# Designing a minibinder against a Rhizobium OmpR family regulator

Our target was a DNA-binding response regulator of the OmpR family from Rhizobium, possibly just one domain of it.

Target sequence: MSRILIVEDEMLIAFTLEAMLVDLGHEVVAIARRLDEALEMVKTTTFDIAVLDLKLGTEMTFPVADLLIELKRNFIFSTGFDEAELDGRYSQPVLEKPTTKRGWSS

Starting minibinder: PMSDKEKMKRIRNVAKRLRGKVKRLVRIFRRIEREEEGEEEDEEEEEEEIEEMVEAVLAFAARVLFVIMNL

In silico complex, binder last:
């Protein structure tokens, strides 16, 4: 059983992840949709691992990733096929999100 | 320790149990988008797009789960 922080602004993805994690006996402690929310939650919540979207709207989540590293918290990235932005900057796993129409997300 | 095969079996079972819930979520988000545009679509074509979105989201979530179980 792990405690998971989700940082994701596409709520279809976030809710699906939450439902599947909970069904397997994990806990989703929070879902952050904005950069300021994510930074605050990383500092104020207890969790074992974060699932961190690379981009929230137009903002990159590098400040969140850097804070997680500083606080020695585990995380994995998710991204919409623009892994070039990472360019070896981080060692954490990177998972590609679905590339279907954006009209079903947001 | 659980083998990769056992991990994948658990993940497939979760996806199977939750497919109905995920499909309802897909319909909700899709309806919001299309109501803004005054949608009118062939019912069969709409259902195929919904099934594709369900499969895509479940496949992604399954990959996330697999990585988490290996950490």
């Amino acid at each position: 059983m792990s405690r998971i922080l989700i940082v994701e602004d596409e709520m279809l993805i976030a809710f699906t992840l939450e439902a599947m994690l909970v069904d397997l006996g994990h806990e989703v402690v929070a879902i952050a949709r904005r950069l300021d929310e994510a930074l605050e939650m990383v500092k104020t919540t207890t969790f074992d691992i974060a699932v961190l979207d690379l981009k929230l709207g137009t903002e990159m989540t590098f400040p969140v990733a850097d804070l997680l590293i500083e606080l020695k918290r585990n995380f994995i990235f998710s991204t919409g096929f623009d892994e070039a932005e990472l360019d070896g900057r981080y060692s954490q796993p990177v998972l590609e999100k679905p590339t279907t129409k954006r009209g079903w997300s947001s | 320790p659980m083998s990769d095969k056992e991990k994948m079996k658990r993940i497939r079972n979760v996806a199977k149990r939750l497919r109905g819930k995920v499909k309802r979520l897909v319909r909700i988000f899709r309806r919001i988008e299309r109501e803004e545009e005054g949608e009118e679509e062939d019912e069969e074509e709409e259902e195929e797009e919904i099934e594709e979105m369900v499969e895509a989201v479940l496949a992604f979530a399954a990959r996330v789960l697999f990585v988490i179980m290996n950490l």

Every structure and binding effect described here was computed, and none was measured.

## 1. Leu18 to Met and Ala61 to Met

We began with two swaps in the binder. Leu18, on its first helix, lay against the target's Ala19, Met20 and Asp23, while Ala61, on its second helix, touched the target's Met20.

Predicted binding was much weaker, so the starting design remained our reference, the best design so far. Met18 kept the same partners. Met61 reached the target's Thr16 and Leu17 as well, but binder residues 57, 60 and 65 each lost a contact. The longer side chain may have crowded its neighbors, though we could not separate the two swaps.

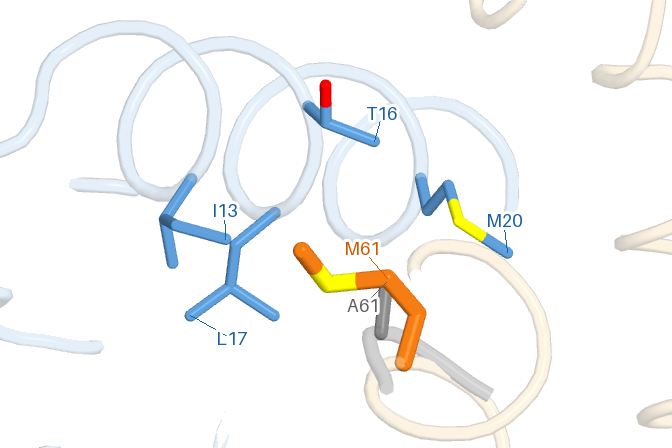
Ala61 to Met near the target's Ile13, Thr16, Leu17 and Met20, with the old side chain gray, the new one orange and target residues blue. Throughout, dashed lines are the polar contacts of just the one model drawn; the text goes by what most predictions agree on, which may be fewer bonds.

## 2. Val57 to Trp

On the binder's second helix, Val57 rested on the target's Leu12 and Thr16. This variant put tryptophan there.

It underperformed badly in silico and was dropped. Trp57 reached the target's Ile13, Thr16, Met20 and Pro98 but left Leu12, and the binder's Leu25 came away from the target's Phe15. The rigid double ring was probably too bulky for the helices to settle as before.

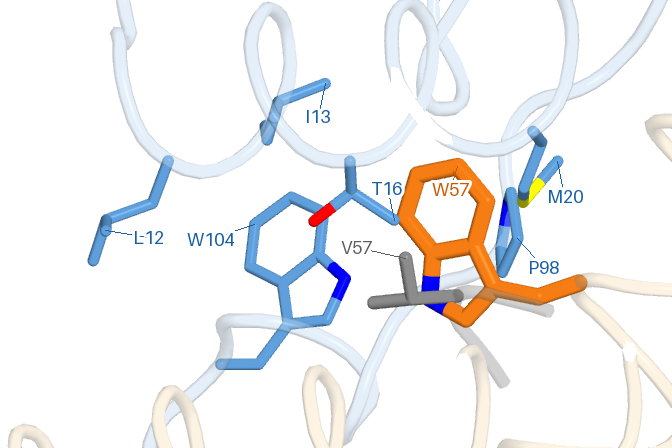
Val57 to Trp, with the target's Leu12, Ile13, Thr16, Met20, Pro98 and Trp104.

## 3. Leu18 to Phe and Ile68 to Leu

Here we returned to the binder's Leu18, beside the target's Ala19, Met20 and Asp23, and also changed Ile68, which met the target's Ile49 from the end of the second helix.

The pair was expected to hurt considerably, and the reference stood. Both new residues kept the old partners, and the binder's Met53 even picked up the target's Thr100. These contacts did not explain the loss or show which swap caused it.

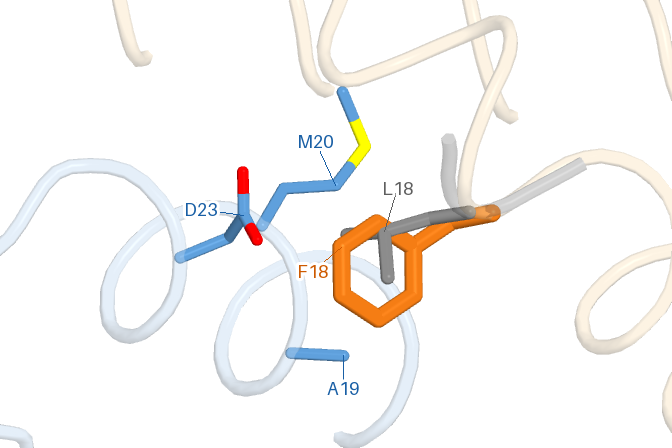
Leu18 to Phe, beside the target's Ala19, Met20 and Asp23.

## 4. Ala15 to Gln

Ala15, on the binder's first helix, only grazed the target's Met20. It became a longer, polar glutamine.

The swap was predicted to be harmless, but brought no gain and was not kept. Gln15 also just brushed Met20, which suggested a peripheral position with room to spare.

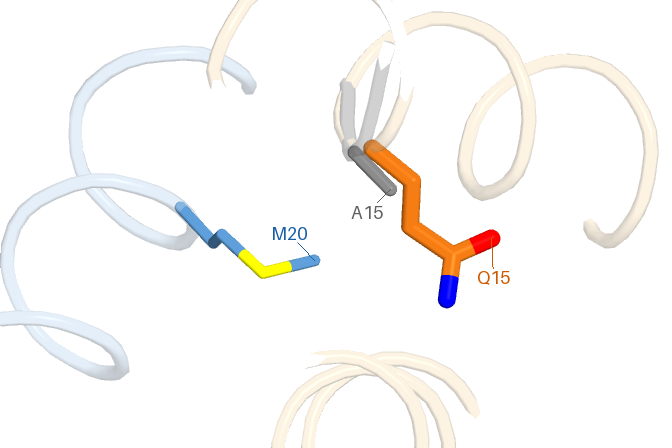
Ala15 to Gln, near the target's Met20.

## 5. Val57 to Thr and Phe60 to Asn

Two hydrophobic residues on the binder's second helix became polar. Val57 had touched the target's Leu12 and Thr16. Phe60 had nestled among the target's Ile13, Ser78 and the stretch from Leu95 to Pro98.

Predicted affinity was far lower, and we kept neither swap. Thr57 held only Thr16. Asn60 formed a hydrogen bond with Ser78 and touched Lys97, but gave up the ring's other partners. That bond likely could not repay the lost nonpolar packing, although either swap could have contributed.

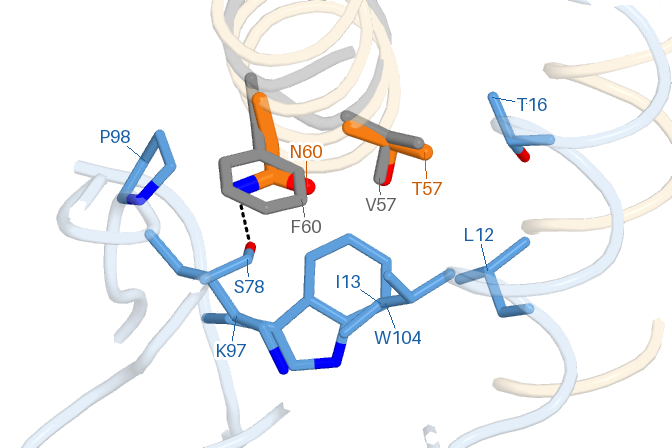
Phe60 to Asn and Val57 to Thr, with target residues including Leu12, Ile13, Thr16, Ser78 and Lys97.

## 6. Phe60 to Glu

Now the binder's Phe60 changed alone, putting a negative charge where its ring had met the target's Ile13, Ser78 and Leu95 through Pro98.

This was predicted to be very harmful, leaving the reference unchanged. The complex could not be modelled reliably, so we had no new contacts to trust. Burying a carboxylate among nonpolar groups costs it its surrounding water, a plausible source of trouble.

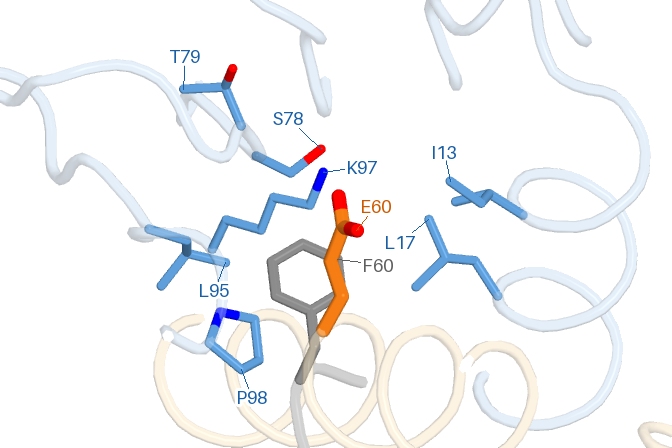
Phe60 to Glu, with target residues including Ile13, Leu17, Ser78, Leu95 and Pro98.

## 7. Val26 to Thr

Over on the binder's first helix, Val26 leaned on the target's Leu12. Threonine has nearly the same shape, with a hydroxyl replacing one methyl.

Predicted binding was stronger, and this variant became the reference. Thr26 still touched Leu12, while the binder's Leu25 lost the target's Phe15. Perhaps the hydroxyl suited a partly exposed spot, but the contacts offered no clear explanation.

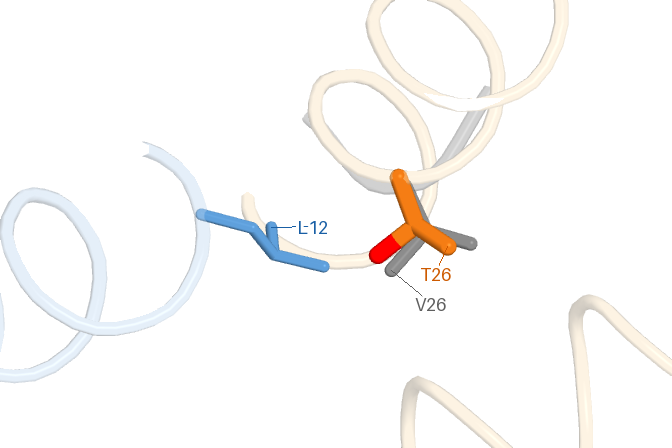
Val26 to Thr, beside the target's Leu12.

## 8. Val14 to Thr and Phe60 to Ile

Val14, on the binder's first helix, sat against the target's Met20, Asp23 and Leu24. It changed along with Phe60, still lodged by the target's Ile13, Ser78 and Leu95 through Pro98.

The variant greatly underperformed the reference in silico and was set aside. Thr14 retained its partners and added a hydrogen bond to Asp23, whereas Ile60 held only Ile13. I would suspect the missing ring, though the pairing left that unproven.

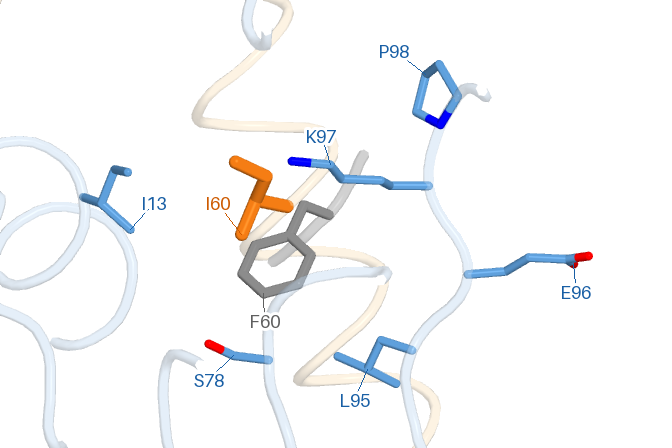
Phe60 to Ile, with the target's Ile13, Ser78, Leu95, Glu96, Lys97 and Pro98.

## 9. Val57 to Leu

In the current reference, the binder's Val57 touched the target's Ile13, Thr16 and Trp104. Leucine made it one carbon larger.

This swap was expected to help, and we carried it forward alongside Thr26. Leu57 settled against the target's Leu12, Ile13 and Pro98. The binder's Met53 also gained the target's Thr100, and its Met69 gained Leu24. Leucine probably filled this hydrophobic space without the crowding we suspected for tryptophan, and it also favors helices more than valine does.

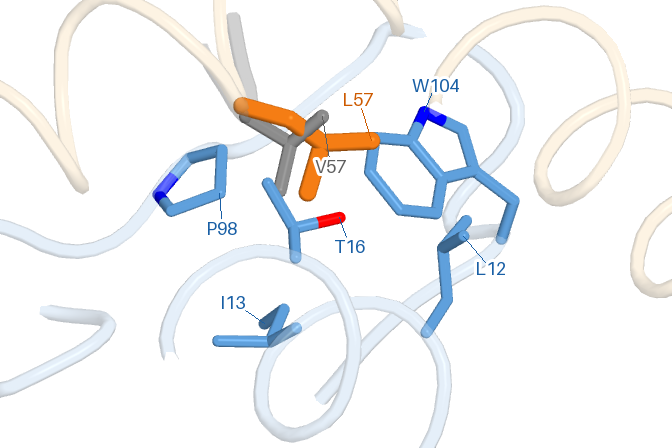
Val57 to Leu, with the target's Leu12, Ile13, Thr16, Pro98 and Trp104.

## 10. Glu33 to Gln

Glu33, late in the binder's first helix, made only glancing contact with the target's Arg102. Glutamine removed its charge while preserving its size.

Predicted affinity was about the same, so Glu33 stayed. Gln33 touched the target's Ser105, the binder's Glu39 formed a salt bridge with Arg102, and the binder's Ala56 met Trp104. Contacts near the target's tail could apparently rearrange with little consequence.

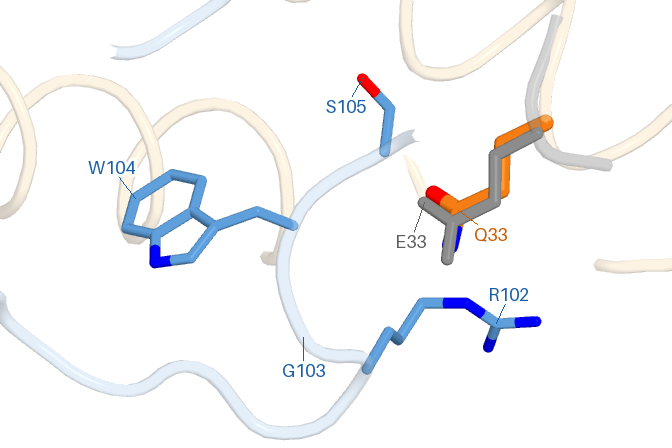
Glu33 to Gln, near the target's Arg102, Gly103, Trp104 and Ser105.

## 11. Met53 to Trp

Next came the binder's Met53, a flexible second-helix residue resting on the target's Thr100.

With tryptophan there, predicted binding was weaker, and the swap was dropped. Trp53 kept Thr100 and added the target's Leu12 and Pro98. The binder's Leu57 and Phe60 gained contacts too, while its Ala61 lost the target's Leu17. So a broader footprint was not enough, perhaps because the large ring strained the fit.

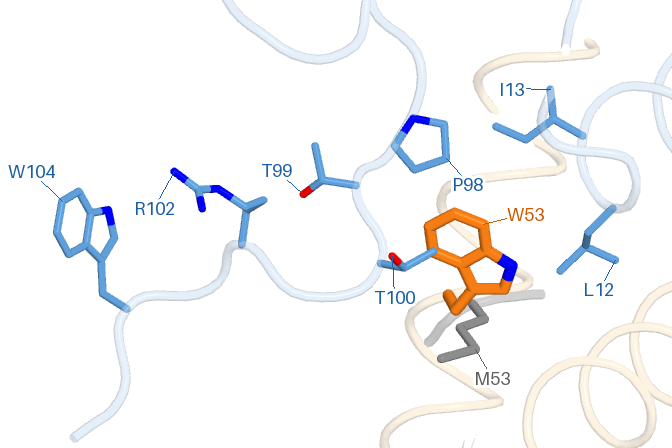
Met53 to Trp, with target residues including Leu12, Pro98 and Thr100.

## 12. Ala15 to Gly and Phe60 to Leu

This variant trimmed the binder's Ala15, at the fringe of the target's Met20. It also replaced Phe60, then touching the target's Ile13, Ser78 and Glu96 through Pro98.

Together the swaps were predicted to be highly harmful, and neither was kept. Gly15 still skimmed Met20, but Leu60 retained only Lys97. New binder contacts with the target's Thr100, Lys101 and Arg102 did not compensate. Leucine may have underfilled the ring's site, and glycine may have loosened the first helix.

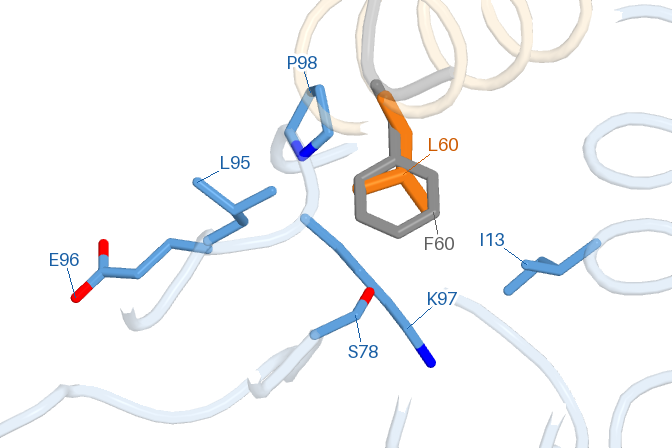
Phe60 to Leu, with the target's Ile13, Ser78, Leu95, Glu96, Lys97 and Pro98.

## 13. Leu18 to Glu and Glu49 to Arg

Both swaps here altered the binder's charge. Leu18 lay on the target's Ala19, Met20 and Asp23, while Glu49, on the second helix, by now scarcely reached the target's Arg102.

The variant outperformed the reference in silico and took its place. Glu18 kept leucine's partners, despite bringing a negative charge close to Asp23. Arg49 lay against the target's Trp104, and the binder's Ala15, Leu25 and Phe60 picked up the target's Met20, Phe15 and Leu17, respectively. Arginine can pair well with an aromatic ring, but we could not credit either swap alone.

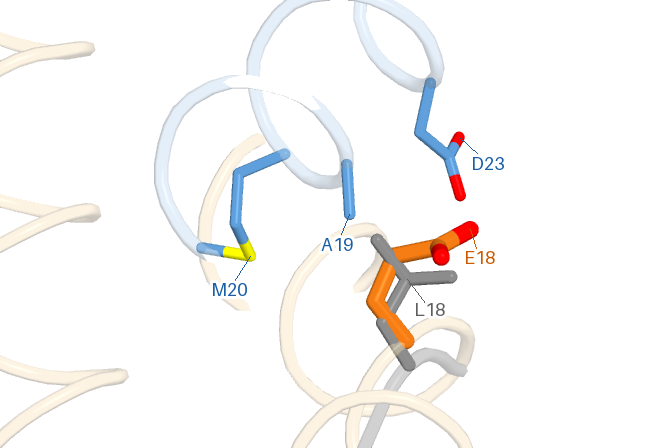
Leu18 to Glu, beside the target's Ala19, Met20 and Asp23.

## 14. Phe60 to Glu

Glutamate was tried again at binder position 60, now in the updated reference. The ring there contacted the target's Ile13, Leu17, Ser78 and Leu95 through Pro98.

Predicted affinity was lower, though the drop was less severe than before, and Phe60 stayed. Glu60 only brushed the target's Ile13, Ser78 and Thr79, and the binder's Val64 lost Leu95. The charged side chain seemed unable to replace the ring's packing.

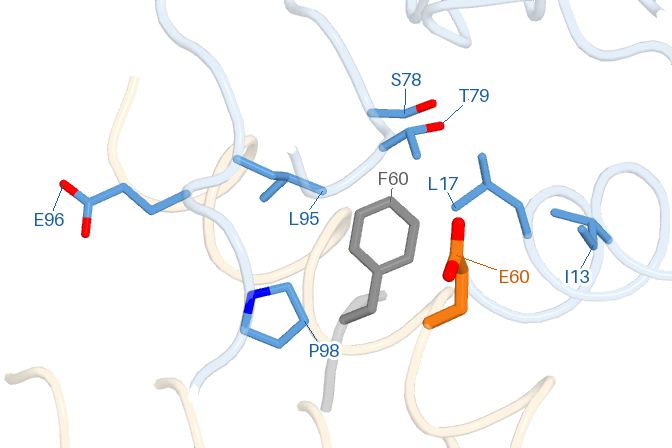
Phe60 to Glu, with target residues including Ile13, Leu17, Ser78, Thr79 and Leu95.

## 15. Phe60 to Val

What about a small hydrophobic residue in that same site, between the target's Ile13, Leu17, Ser78 and Leu95 through Pro98? This time the binder's Phe60 became valine.

The swap was expected to hurt a great deal, and the reference held. Val60 reached only Lys97 and Pro98, while the binder's Ala15, Leu25 and Leu57 each lost a contact. Being nonpolar was apparently insufficient without the ring's size and shape.

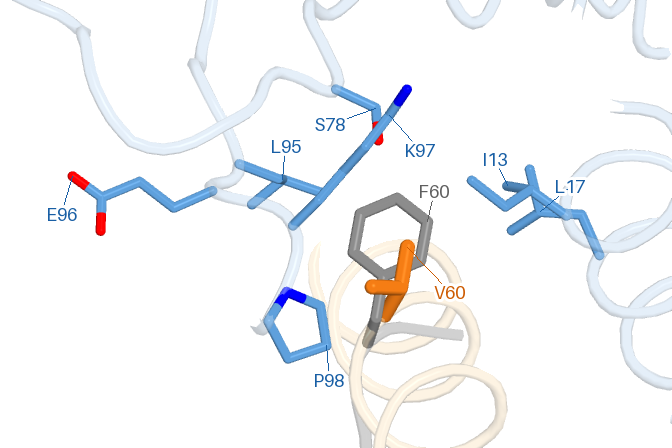
Phe60 to Val, with target residues including Ile13, Leu17, Ser78, Lys97 and Pro98.

## 16. Arg49 to Ile

The binder's Arg49, lying against the target's Trp104, was exchanged for an uncharged isoleucine.

Predicted binding was essentially unchanged, and we retained arginine. Ile49 found no lasting partner on the target, though the binder's Leu57 now touched Trp104. The arginine contact therefore looked dispensable. The earlier gain may have come from Glu18, from removing Glu49, or from both.

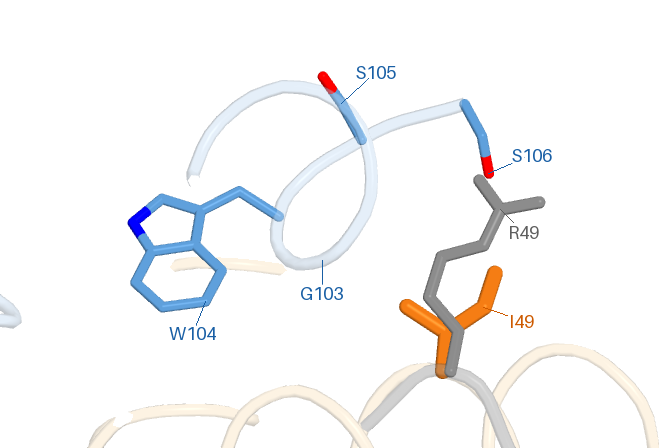
Arg49 to Ile, near the target's Gly103, Trp104, Ser105 and Ser106.

## 17. Glu52 to Met

Glu52, on the binder's second helix, just skirted the target's Trp104. Methionine made this position nonpolar.

The swap was predicted to be neutral and was not adopted. Met52 hardly touched Trp104 either, so the position was probably too peripheral for its chemistry to matter much.

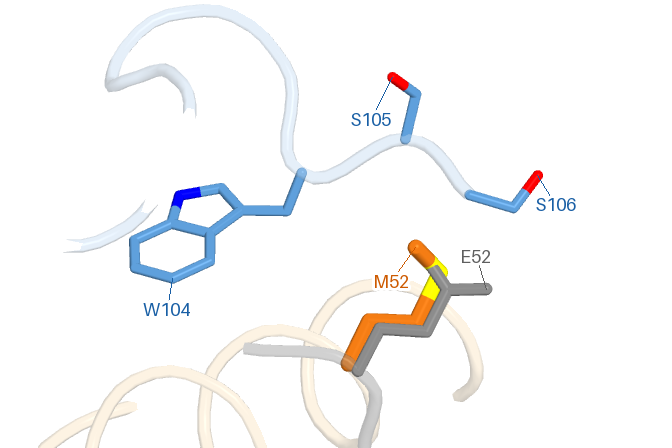
Glu52 to Met, near the target's Trp104, Ser105 and Ser106.

## What the predictions favored

The best design was variant 13, carrying Leu18 to Glu, Val26 to Thr, Glu49 to Arg and Val57 to Leu. Its predicted binding was much stronger than that of the start, and its interface was modelled with confidence.

Final minibinder: PMSDKEKMKRIRNVAKRERGKVKRLTRIFRRIEREEEGEEEDEEEEEERIEEMVEALLAFAARVLFVIMNL

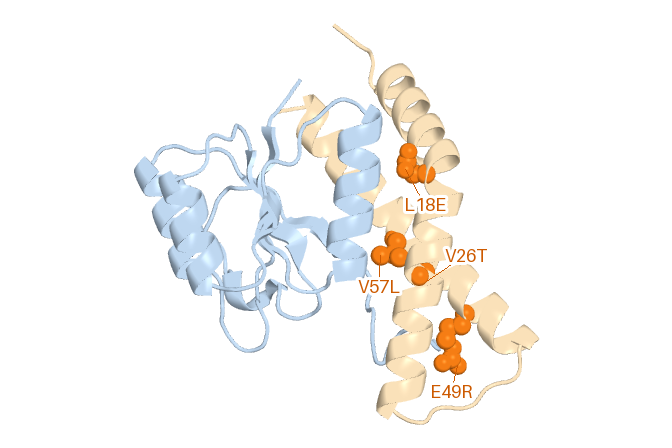
The final complex, with the target pale blue, the binder pale orange and side chains that differ from the start as orange spheres.

So what did this target want? Above all, the predictions favored phenylalanine at binder position 60, among the target's Ile13, Leu17, Ser78 and Leu95 through Pro98. Every variant that replaced it fared worse. Beside it, position 57 favored leucine, a medium hydrophobic side chain against the target's Leu12, Ile13 and Pro98. The binder's Val64, Leu65, Val67 and Ile68 extended this nonpolar face, though none was tested alone.

On the first helix, the binder's Val14, Val22, Leu25 and Phe29 covered the target's helix from Met11 to Leu24, and its Arg17 formed a salt bridge with the target's Asp23. The predictions preferred threonine to valine at binder position 26, and favored Glu18 as part of a pair of swaps. Binder positions 15, 33, 49 and 52 each tolerated the single swap that left predicted binding unchanged.

The predictions argued against smaller or charged residues at binder position 60, against tryptophan at 53 or 57, and, less certainly, against enlarging Ala61. They favored side chains that fitted the hydrophobic center closely, and extra contacts alone were no sign of a better design.